# Mutating a nanobody against LsrG

The target was the autoinducer 2-degrading protein LsrG from Planctomycetota: MPQPEFAIAVTFEIKPEFVEQFHARILQQATDSLTKEPGCCQFDVLLDEAVPTTFFLYETYVDAAAFDAHKQTEHFADYDRAVADWVIGKSVRRLKMVSRS

The starting design was a 126-residue nanobody: QVQLVESGGGLVQAGGSLRLSCAVSGRTDSIYAMGWFRQAPGKEREFVAGINLIDDSTYVADSAKGRFTISRDNAKNSVYLQMDSLKPEDTALYYCAAARTSWIRIENWAKYMDYWGQGTQVTVSS

Structure prediction before any mutation:
């Protein structure tokens, strides 16, 4: 089982009236990445228990080239276009995997 | 210590196309997002399009949706604005800008921009 070398952390703040649609769409994106991208190792979707409009994504990839491939997929482009008008704010962090339990 | 230089502006007839480029130099590893803005005489500067440099997600203002496309070169921290179906109301000085912060509120990109270019003029004749 390959160790992922590359991680992405995403925080979304979503317009309250679109939270249900975003929830469904991001779960589909997680499934698409895990099933269609051999280099996607993990794609977790988390909700902030105190702030129900905040989503956190934790994604891991075998390496930076696998993440480049993810960014070029048709399914990512479709997802990005679908959710853009629902987003209040977003942060994306690029992380190096230094340890995995 | 990031410098931004726009190019590709000019005079074009309505219905035509232009491609703007923003060259980024200096500490390019410290920026997380870039955007294109424009300002017509007597008007406030407005957001046109933005791109997250980590995951390449994009955002386009309603006035430009379907006509303008923001993109970047995977090998460099350079961004482009492809402008199609240009209209006289697109006439403006176009600026690129870059943010050091990873957090961006989509409705107010300008607030987060730390570096600004000098601008390139786009003039659309009828």
């Amino acid at each position: 089982m390959p160790q992922p070398e590359f991680a992405i952390a995403v925080t979304f703040e979503i317009k309250p009236e679109f939270v249900e649609q975003f929830h469904a769409r991001i779960l589909q994106q997680a499934t698409d990445s895990l099933t269609k991208e051999p280099g996607c190792c993990q794609f977790d979707v988390l909700l902030d228990e105190a702030v129900p409009t905040t989503f956190f994504l934790y994604e891991t990839y075998v390496d930076a080239a696998a993440f480049d491939a993810h960014k070029q997929t048709e399914h990512f482009a479709d997802y990005d276009r679908a959710v853009a008008d629902w987003v209040i704010g977003k942060s994306v962090r690029r992380l190096k995997m230094v340890s995995r339990s | 210590q990031v410098q931004l230089v726009e190019s590709g502006g000019g005079l074009v007839q309505a219905g035509g196309s232009l491609r703007l480029s923003c060259a980024v130099s200096g500490r390019t590893d410290s920026i997380y997002a870039m955007g294109w803005f424009r300002q017509a005489p007597g008007k406030e500067r407005e957001f046109v399009a933005g791109i997250n440099l980590i995951d390449d997600s994009t955002y386009v203002a309603d006035s430009a949706k379907g006509r303008f496309t923001i993109s970047r070169d995977n090998a460099k921290n350079s961004v482009y604005l492809q402008m199609d179906s240009l209209k006289p109301e697109d006439t403006a000085l176009y600026y690129c800008a870059a943010a050091r912060t990873s957090w961006i509120r989509i409705e107010n990109w300008a607030k987060y921009m730390d570096y600004w270019g000098q601008g390139t003029q786009v003039t659309v004749s009828s």

The site combined a target strand, Ile88 to Arg94, with neighboring strands and helical residues including Lys71, Asp80, Ala84 and Asp85. The nanobody approached it mainly through CDR2 and CDR3. Numbering is sequential along each chain, not an antibody scheme, and every mutation was in the nanobody.

All structures, and all judgments of whether binding rose, fell or held steady, were computed rather than measured.

## Round 1: tryptophan in place of Glu107

This CDR3 mutation ranked far lower than the starting design. Glu107 had only grazed the target's Ile88, and the variant could not be placed reliably on the target. So light a contact did not explain the drop.

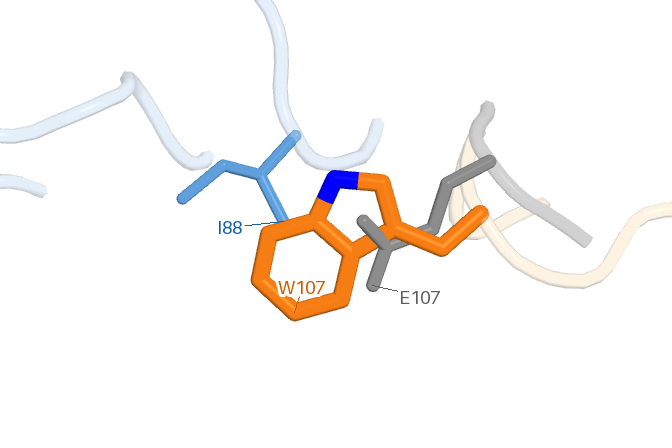
Tryptophan in place of Glu107 near target Ile88, with the old side chain gray, the new one orange and target residues blue. Only one of the repeated predictions is pictured each time, with dashes for its possible hydrogen bonds; the description keeps to bonds found in a majority of the models.

## Round 2: glutamate in place of Asp55

The ranking fell sharply with this CDR2 mutation. Asp55 had formed a salt bridge with the target's Lys90 and rested against Val92, whereas the variant had no dependable binding mode. Glutamate keeps the charge but adds a methylene, so reach probably mattered.

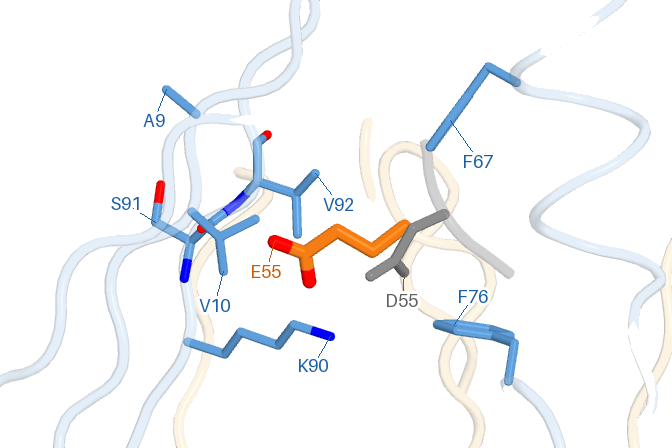
Glutamate in place of Asp55, overlaid on the earlier pose near target Lys90 and Val92.

## Round 3: phenylalanine in place of Asp55, histidine in place of Thr58, glutamate in place of Arg105

Together these ranked far lower, and no trustworthy complex emerged. Originally, Thr58's backbone had hydrogen-bonded to the target's Asp80, and Arg105 had skimmed Ile88 and Gly89. Removing the charge that paired with target Lys90 was a plausible cause, though not an isolated one.

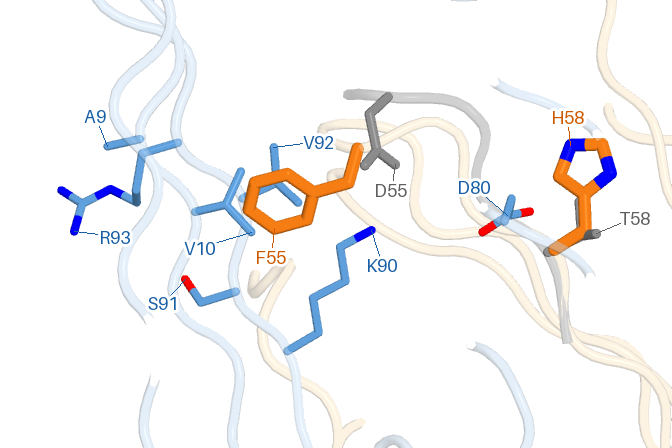
Phenylalanine in place of Asp55 and histidine in place of Thr58, overlaid on the earlier pose near target Asp80, Lys90 and Val92.

## Round 4: isoleucine in place of Asn52

This CDR2 mutation ranked higher and became the best design so far. Asn52 had leaned on the target's Val92, while isoleucine reached Lys90 too. A nonpolar side chain likely suited the valine and the lysine's hydrocarbon stem.

The nanobody's Tyr32 also gained packing on target Val92 and hydrogen bonds to the Lys90 and Val92 backbone, while Ser102 lost a hydrogen bond to target Ser91.

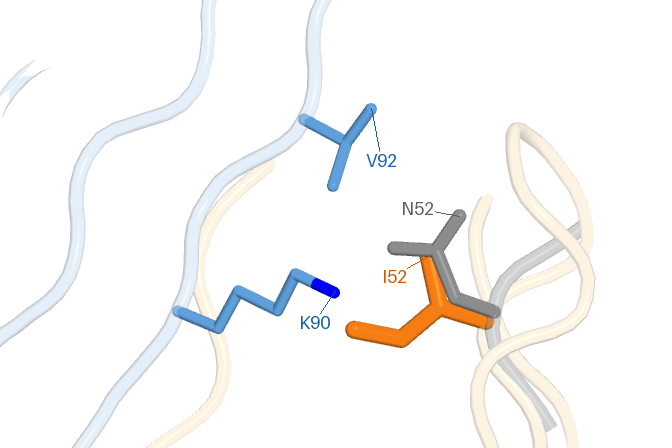
Isoleucine in place of Asn52 beside target Lys90 and Val92.

## Round 5: valine in place of Tyr32, leucine in place of Ile54, valine in place of Ser102

This set, spanning all three CDRs, ranked lower than the Ile52 design. Val32 kept no lasting contact with the target. Leu54 extended its packing from target Val92 to Arg93 and Arg94, and Val102 traded a backbone hydrogen bond to Ser91 for packing on Ser91 and Arg93. The added packing apparently did not offset the losses.

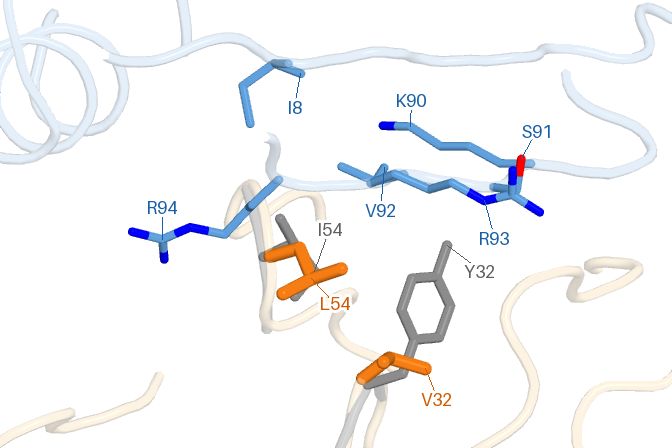
Leucine in place of Ile54 and valine in place of Tyr32, near target Lys90 through Arg94.

## Round 6: glutamine in place of Tyr32

The ranking stayed about level, so Tyr32 remained in CDR1. Glutamine gave up the tyrosine's hydrogen bonds and merely brushed the target's Val92, while Ile54 gained a backbone hydrogen bond to target Lys71 and packing on Arg93. Tyr32's contacts therefore seemed replaceable.

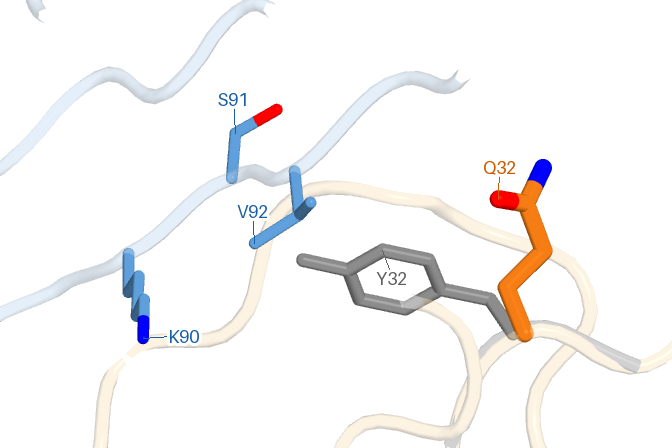
Glutamine in place of Tyr32 near target Lys90 and Val92.

## Round 7: lysine in place of Tyr59

With this CDR2 mutation, the design ranked far lower. Packing on the target's Ala84 gave way to a salt bridge with Asp85, and Tyr32 lost its hydrogen bond to target Lys90. In this setting, the charge pair may have been poor compensation for the ring.

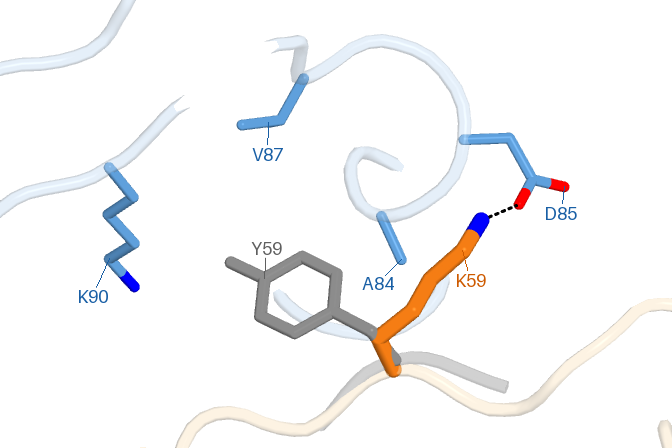
Lysine in place of Tyr59 near target Ala84 and Asp85.

## Round 8: lysine in place of Tyr59, tyrosine in place of Ser102, tyrosine in place of Ile106

The combination ranked higher, and all three were carried forward. Lys59 again paired with the target's Asp85. In CDR3, Tyr102 kept the backbone hydrogen bond to target Ser91 and added packing on Arg93. Tyr106 kept the main-chain bond to target Ile88, while its packing shifted from Val87 and Ile88 to Ala84, Val87 and Lys90.

Since Lys59 alone had ranked far lower, the tyrosines presumably mattered, though neither was isolated. Tyr106 may have covered the Ala84 surface that Tyr59 vacated.

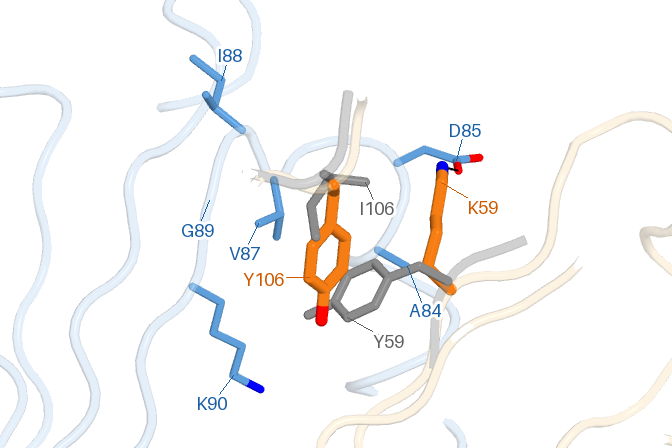
Tyrosine in place of Ile106 and lysine in place of Tyr59, near target Ala84, Asp85, Val87 and Lys90.

## Round 9: tyrosine in place of Arg105

This CDR3 mutation ranked higher still and was kept. Both side chains only skimmed the target's Ile88 and Gly89, so the benefit was probably indirect. The nanobody's Glu107 gained packing and a salt bridge with target Lys15, perhaps through a change in loop shape, although Tyr32 lost its bond to target Lys90.

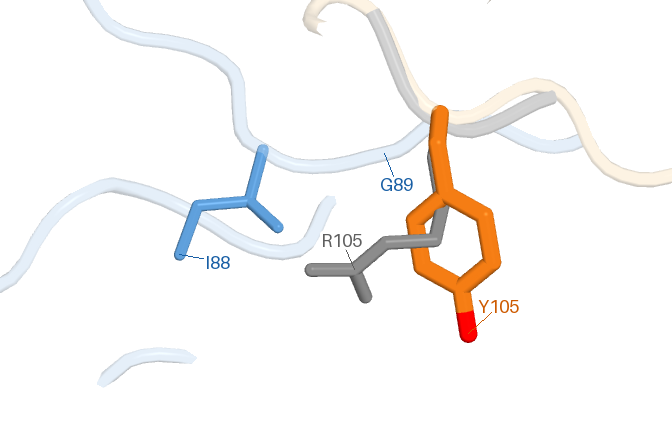
Tyrosine in place of Arg105 beside target Ile88 and Gly89.

## Round 10: tryptophan in place of Tyr106

Tryptophan ranked far lower than the best design so far. It kept the tyrosine's contacts and added a hydrogen bond to the target's Ala84 backbone. Asp55 gained packing on target Phe67, but Ile52 lost touch with Lys90. The bulkier ring may have disturbed the fit, though the contacts did not explain so large a fall.

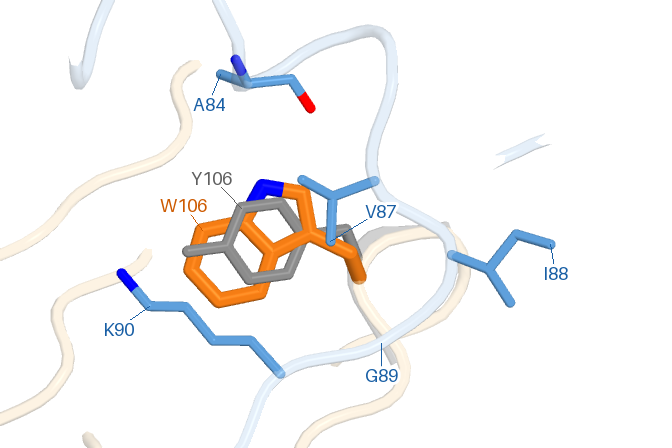
Tryptophan in place of Tyr106 among target Ala84, Val87 and Lys90.

## Round 11: threonine in place of Ser57

A far lower ranking followed this CDR2 mutation. The hydrogen bond to the target's Lys90 survived, but Ile52 lost packing on target Val92, Asp56 lost packing on Lys71, and Thr58 lost its bond to Asp80. New hydrogen bonds from the nanobody's Tyr32, Ile54 and Lys59 evidently did not compensate. The extra methyl may have nudged the loop aside.

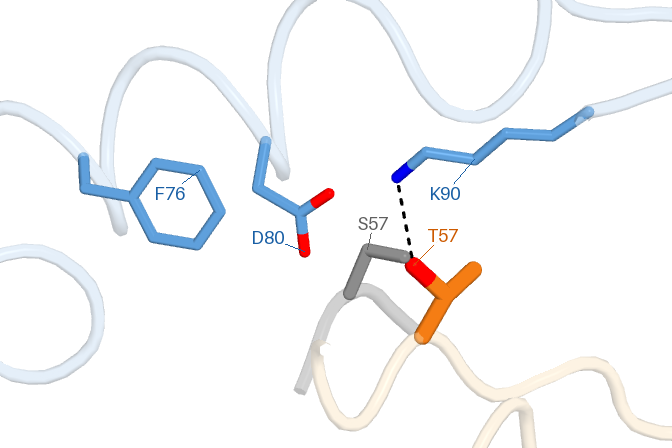
Threonine in place of Ser57 near target Phe76, Asp80 and Lys90.

## Round 12: valine in place of Ile54, threonine in place of Ser57, leucine in place of Thr58

These CDR2 mutations also ranked far lower. Val54 added packing on the target's Arg93 and Thr57 on Lys90, but Leu58 lost the bond to Asp80. Despite gains at Tyr32 and Tyr106, the nanobody's Ile52 and Asp56 lost the same packing as in round 11, and the Lys59 salt bridge disappeared. Thr57 alone could have accounted for the drop.

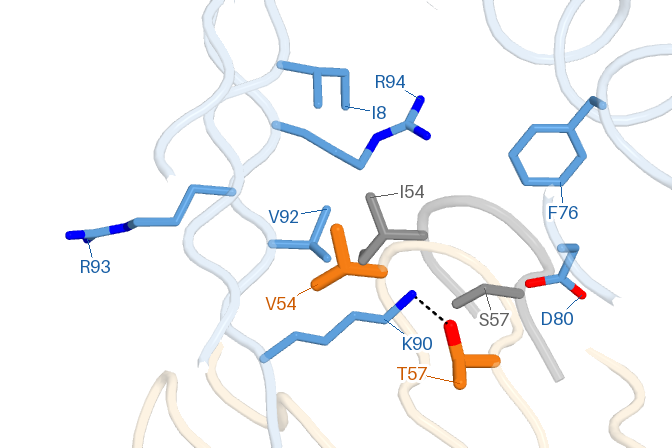
Valine in place of Ile54 and threonine in place of Ser57, near target Lys90, Val92, Arg93 and Arg94.

## Round 13: threonine in place of Ile104

This CDR3 mutation sent the design far lower in the ranking. Ile104 had made a main-chain hydrogen bond with the target's Lys90, which threonine hardly reached, and Trp103 lost packing on target Thr11. The isoleucine side chain probably helped hold the loop against the strand.

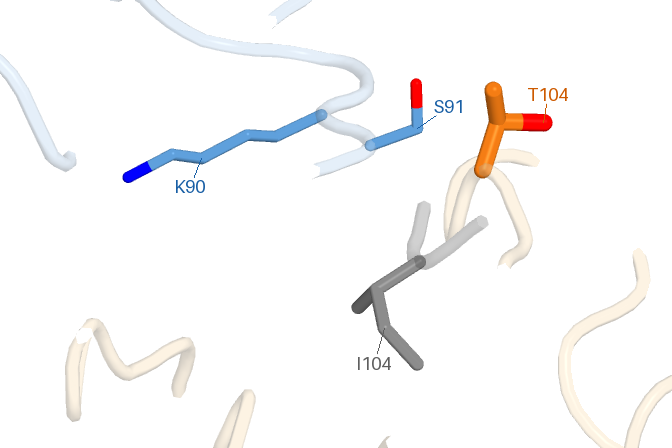
Threonine in place of Ile104 beside target Lys90 and Ser91.

## Round 14: glycine in place of Ser57, leucine in place of Ile104, glutamate in place of Tyr106

The variant ranked far lower and had no credible pose. All three original residues had touched the target's Lys90, through a hydrogen bond, main-chain pairing and ring packing respectively. Their separate effects could not be untangled here.

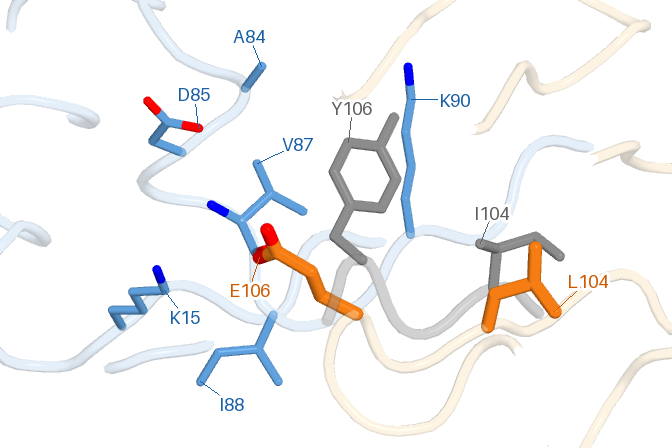
Glutamate in place of Tyr106 and leucine in place of Ile104, near target Ala84, Val87, Ile88 and Lys90.

## Round 15: isoleucine in place of Tyr105

Isoleucine ranked lower. Like tyrosine, it only grazed the target's Ile88 and Gly89, but Glu107 lost its packing on target Lys15. This fitted the idea that the ring helped position the neighboring residue.

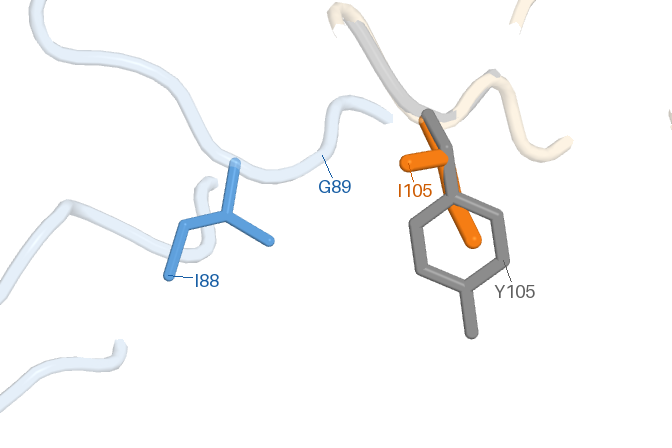
Isoleucine in place of Tyr105 beside target Ile88 and Gly89.

## Round 16: phenylalanine in place of Tyr102

The two designs ranked about equally, and tyrosine stayed. Phenylalanine still lay against the target's Arg93, with packing on Ser91 replacing the backbone hydrogen bond. The hydroxyl appeared dispensable.

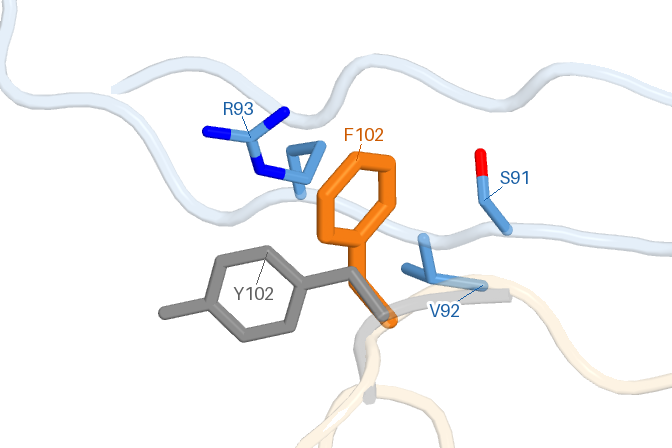
Phenylalanine in place of Tyr102 near target Ser91 and Arg93.

## Round 17: glutamate in place of Tyr106

On its own, this mutation ranked far lower. Glutamate kept the main-chain bond to the target's Ile88 and rested against it, but abandoned Ala84, Val87 and Lys90. Glu107 also let go of target Lys15, and Asp56 lost packing on Lys71. A carboxylate was likely a poor cover for this largely nonpolar patch.

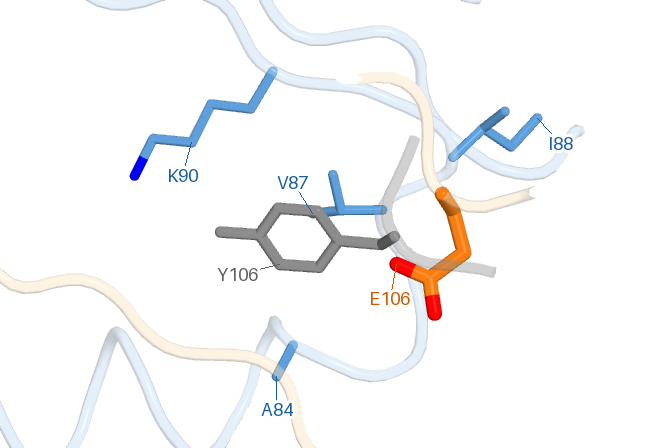
Glutamate in place of Tyr106 near target Ala84, Val87, Ile88 and Lys90.

## Round 18: lysine in place of Ile104, leucine in place of Tyr105, threonine in place of Tyr106

These CDR3 mutations ranked far lower, leaving the pose uncertain. They replaced the stretch whose main chain had paired with the target's Ile88 and Lys90, and removed the ring over Ala84 and Val87. No single mutation could be blamed.

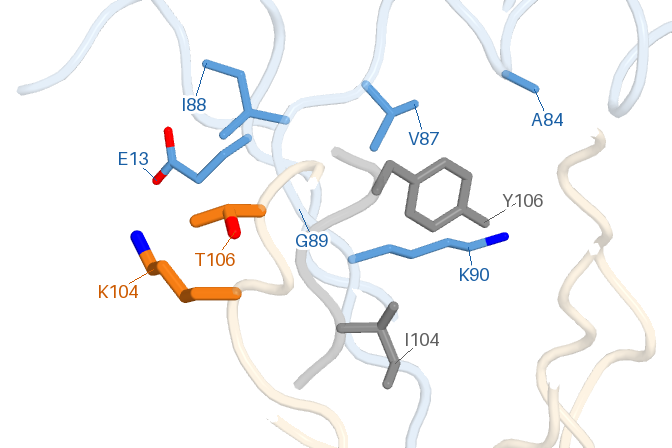
Threonine in place of Tyr106 and lysine in place of Ile104, overlaid on the earlier pose near target Val87, Ile88 and Lys90.

## The final design

The round 9 design was the best overall, carrying Ile52, Lys59, Tyr102, Tyr105 and Tyr106. It ranked far higher than the start, and its interface was predicted with confidence.

Its sequence was: QVQLVESGGGLVQAGGSLRLSCAVSGRTDSIYAMGWFRQAPGKEREFVAGIILIDDSTKVADSAKGRFTISRDNAKNSVYLQMDSLKPEDTALYYCAAARTYWIYYENWAKYMDYWGQGTQVTVSS

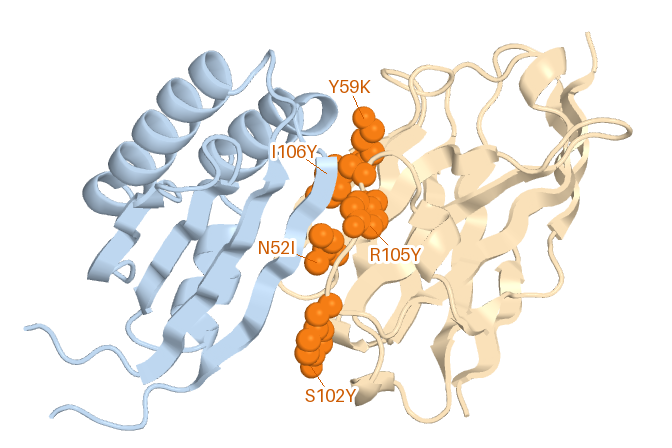
The final complex, with the target pale blue, the nanobody pale orange and side chains that differ from the start as orange spheres.

## What this target wants from a binder

The predictions favored a CDR3 whose main chain paired with the target's Ile88 and Lys90. That meant isoleucine at nanobody position 104 and tyrosine at 106, covering target Ala84 and Val87. Either tyrosine or phenylalanine served at 102, against target Arg93, and tyrosine at 105 seemed to help indirectly. Trp103 spanned target Thr11, Glu13 and Gly89 to Ser91, but was never varied.

In CDR2, the predictions favored nonpolar isoleucine at 52 and the short polar side chains Asp55 and Ser57, all gathered around target Lys90. Further salt bridges joined the nanobody's Asp56 to target Lys71, Glu107 to Lys15, and Lys59 and Lys65 to Asp85. Lys59 ranked well only alongside the new CDR3 tyrosines.

The changes to avoid, by these predictions, were larger side chains at 55 or 57, threonine at 104, tryptophan or glutamate at 106, and tryptophan at 107. Even one extra carbon beside target Lys90 was enough to lower predicted binding sharply.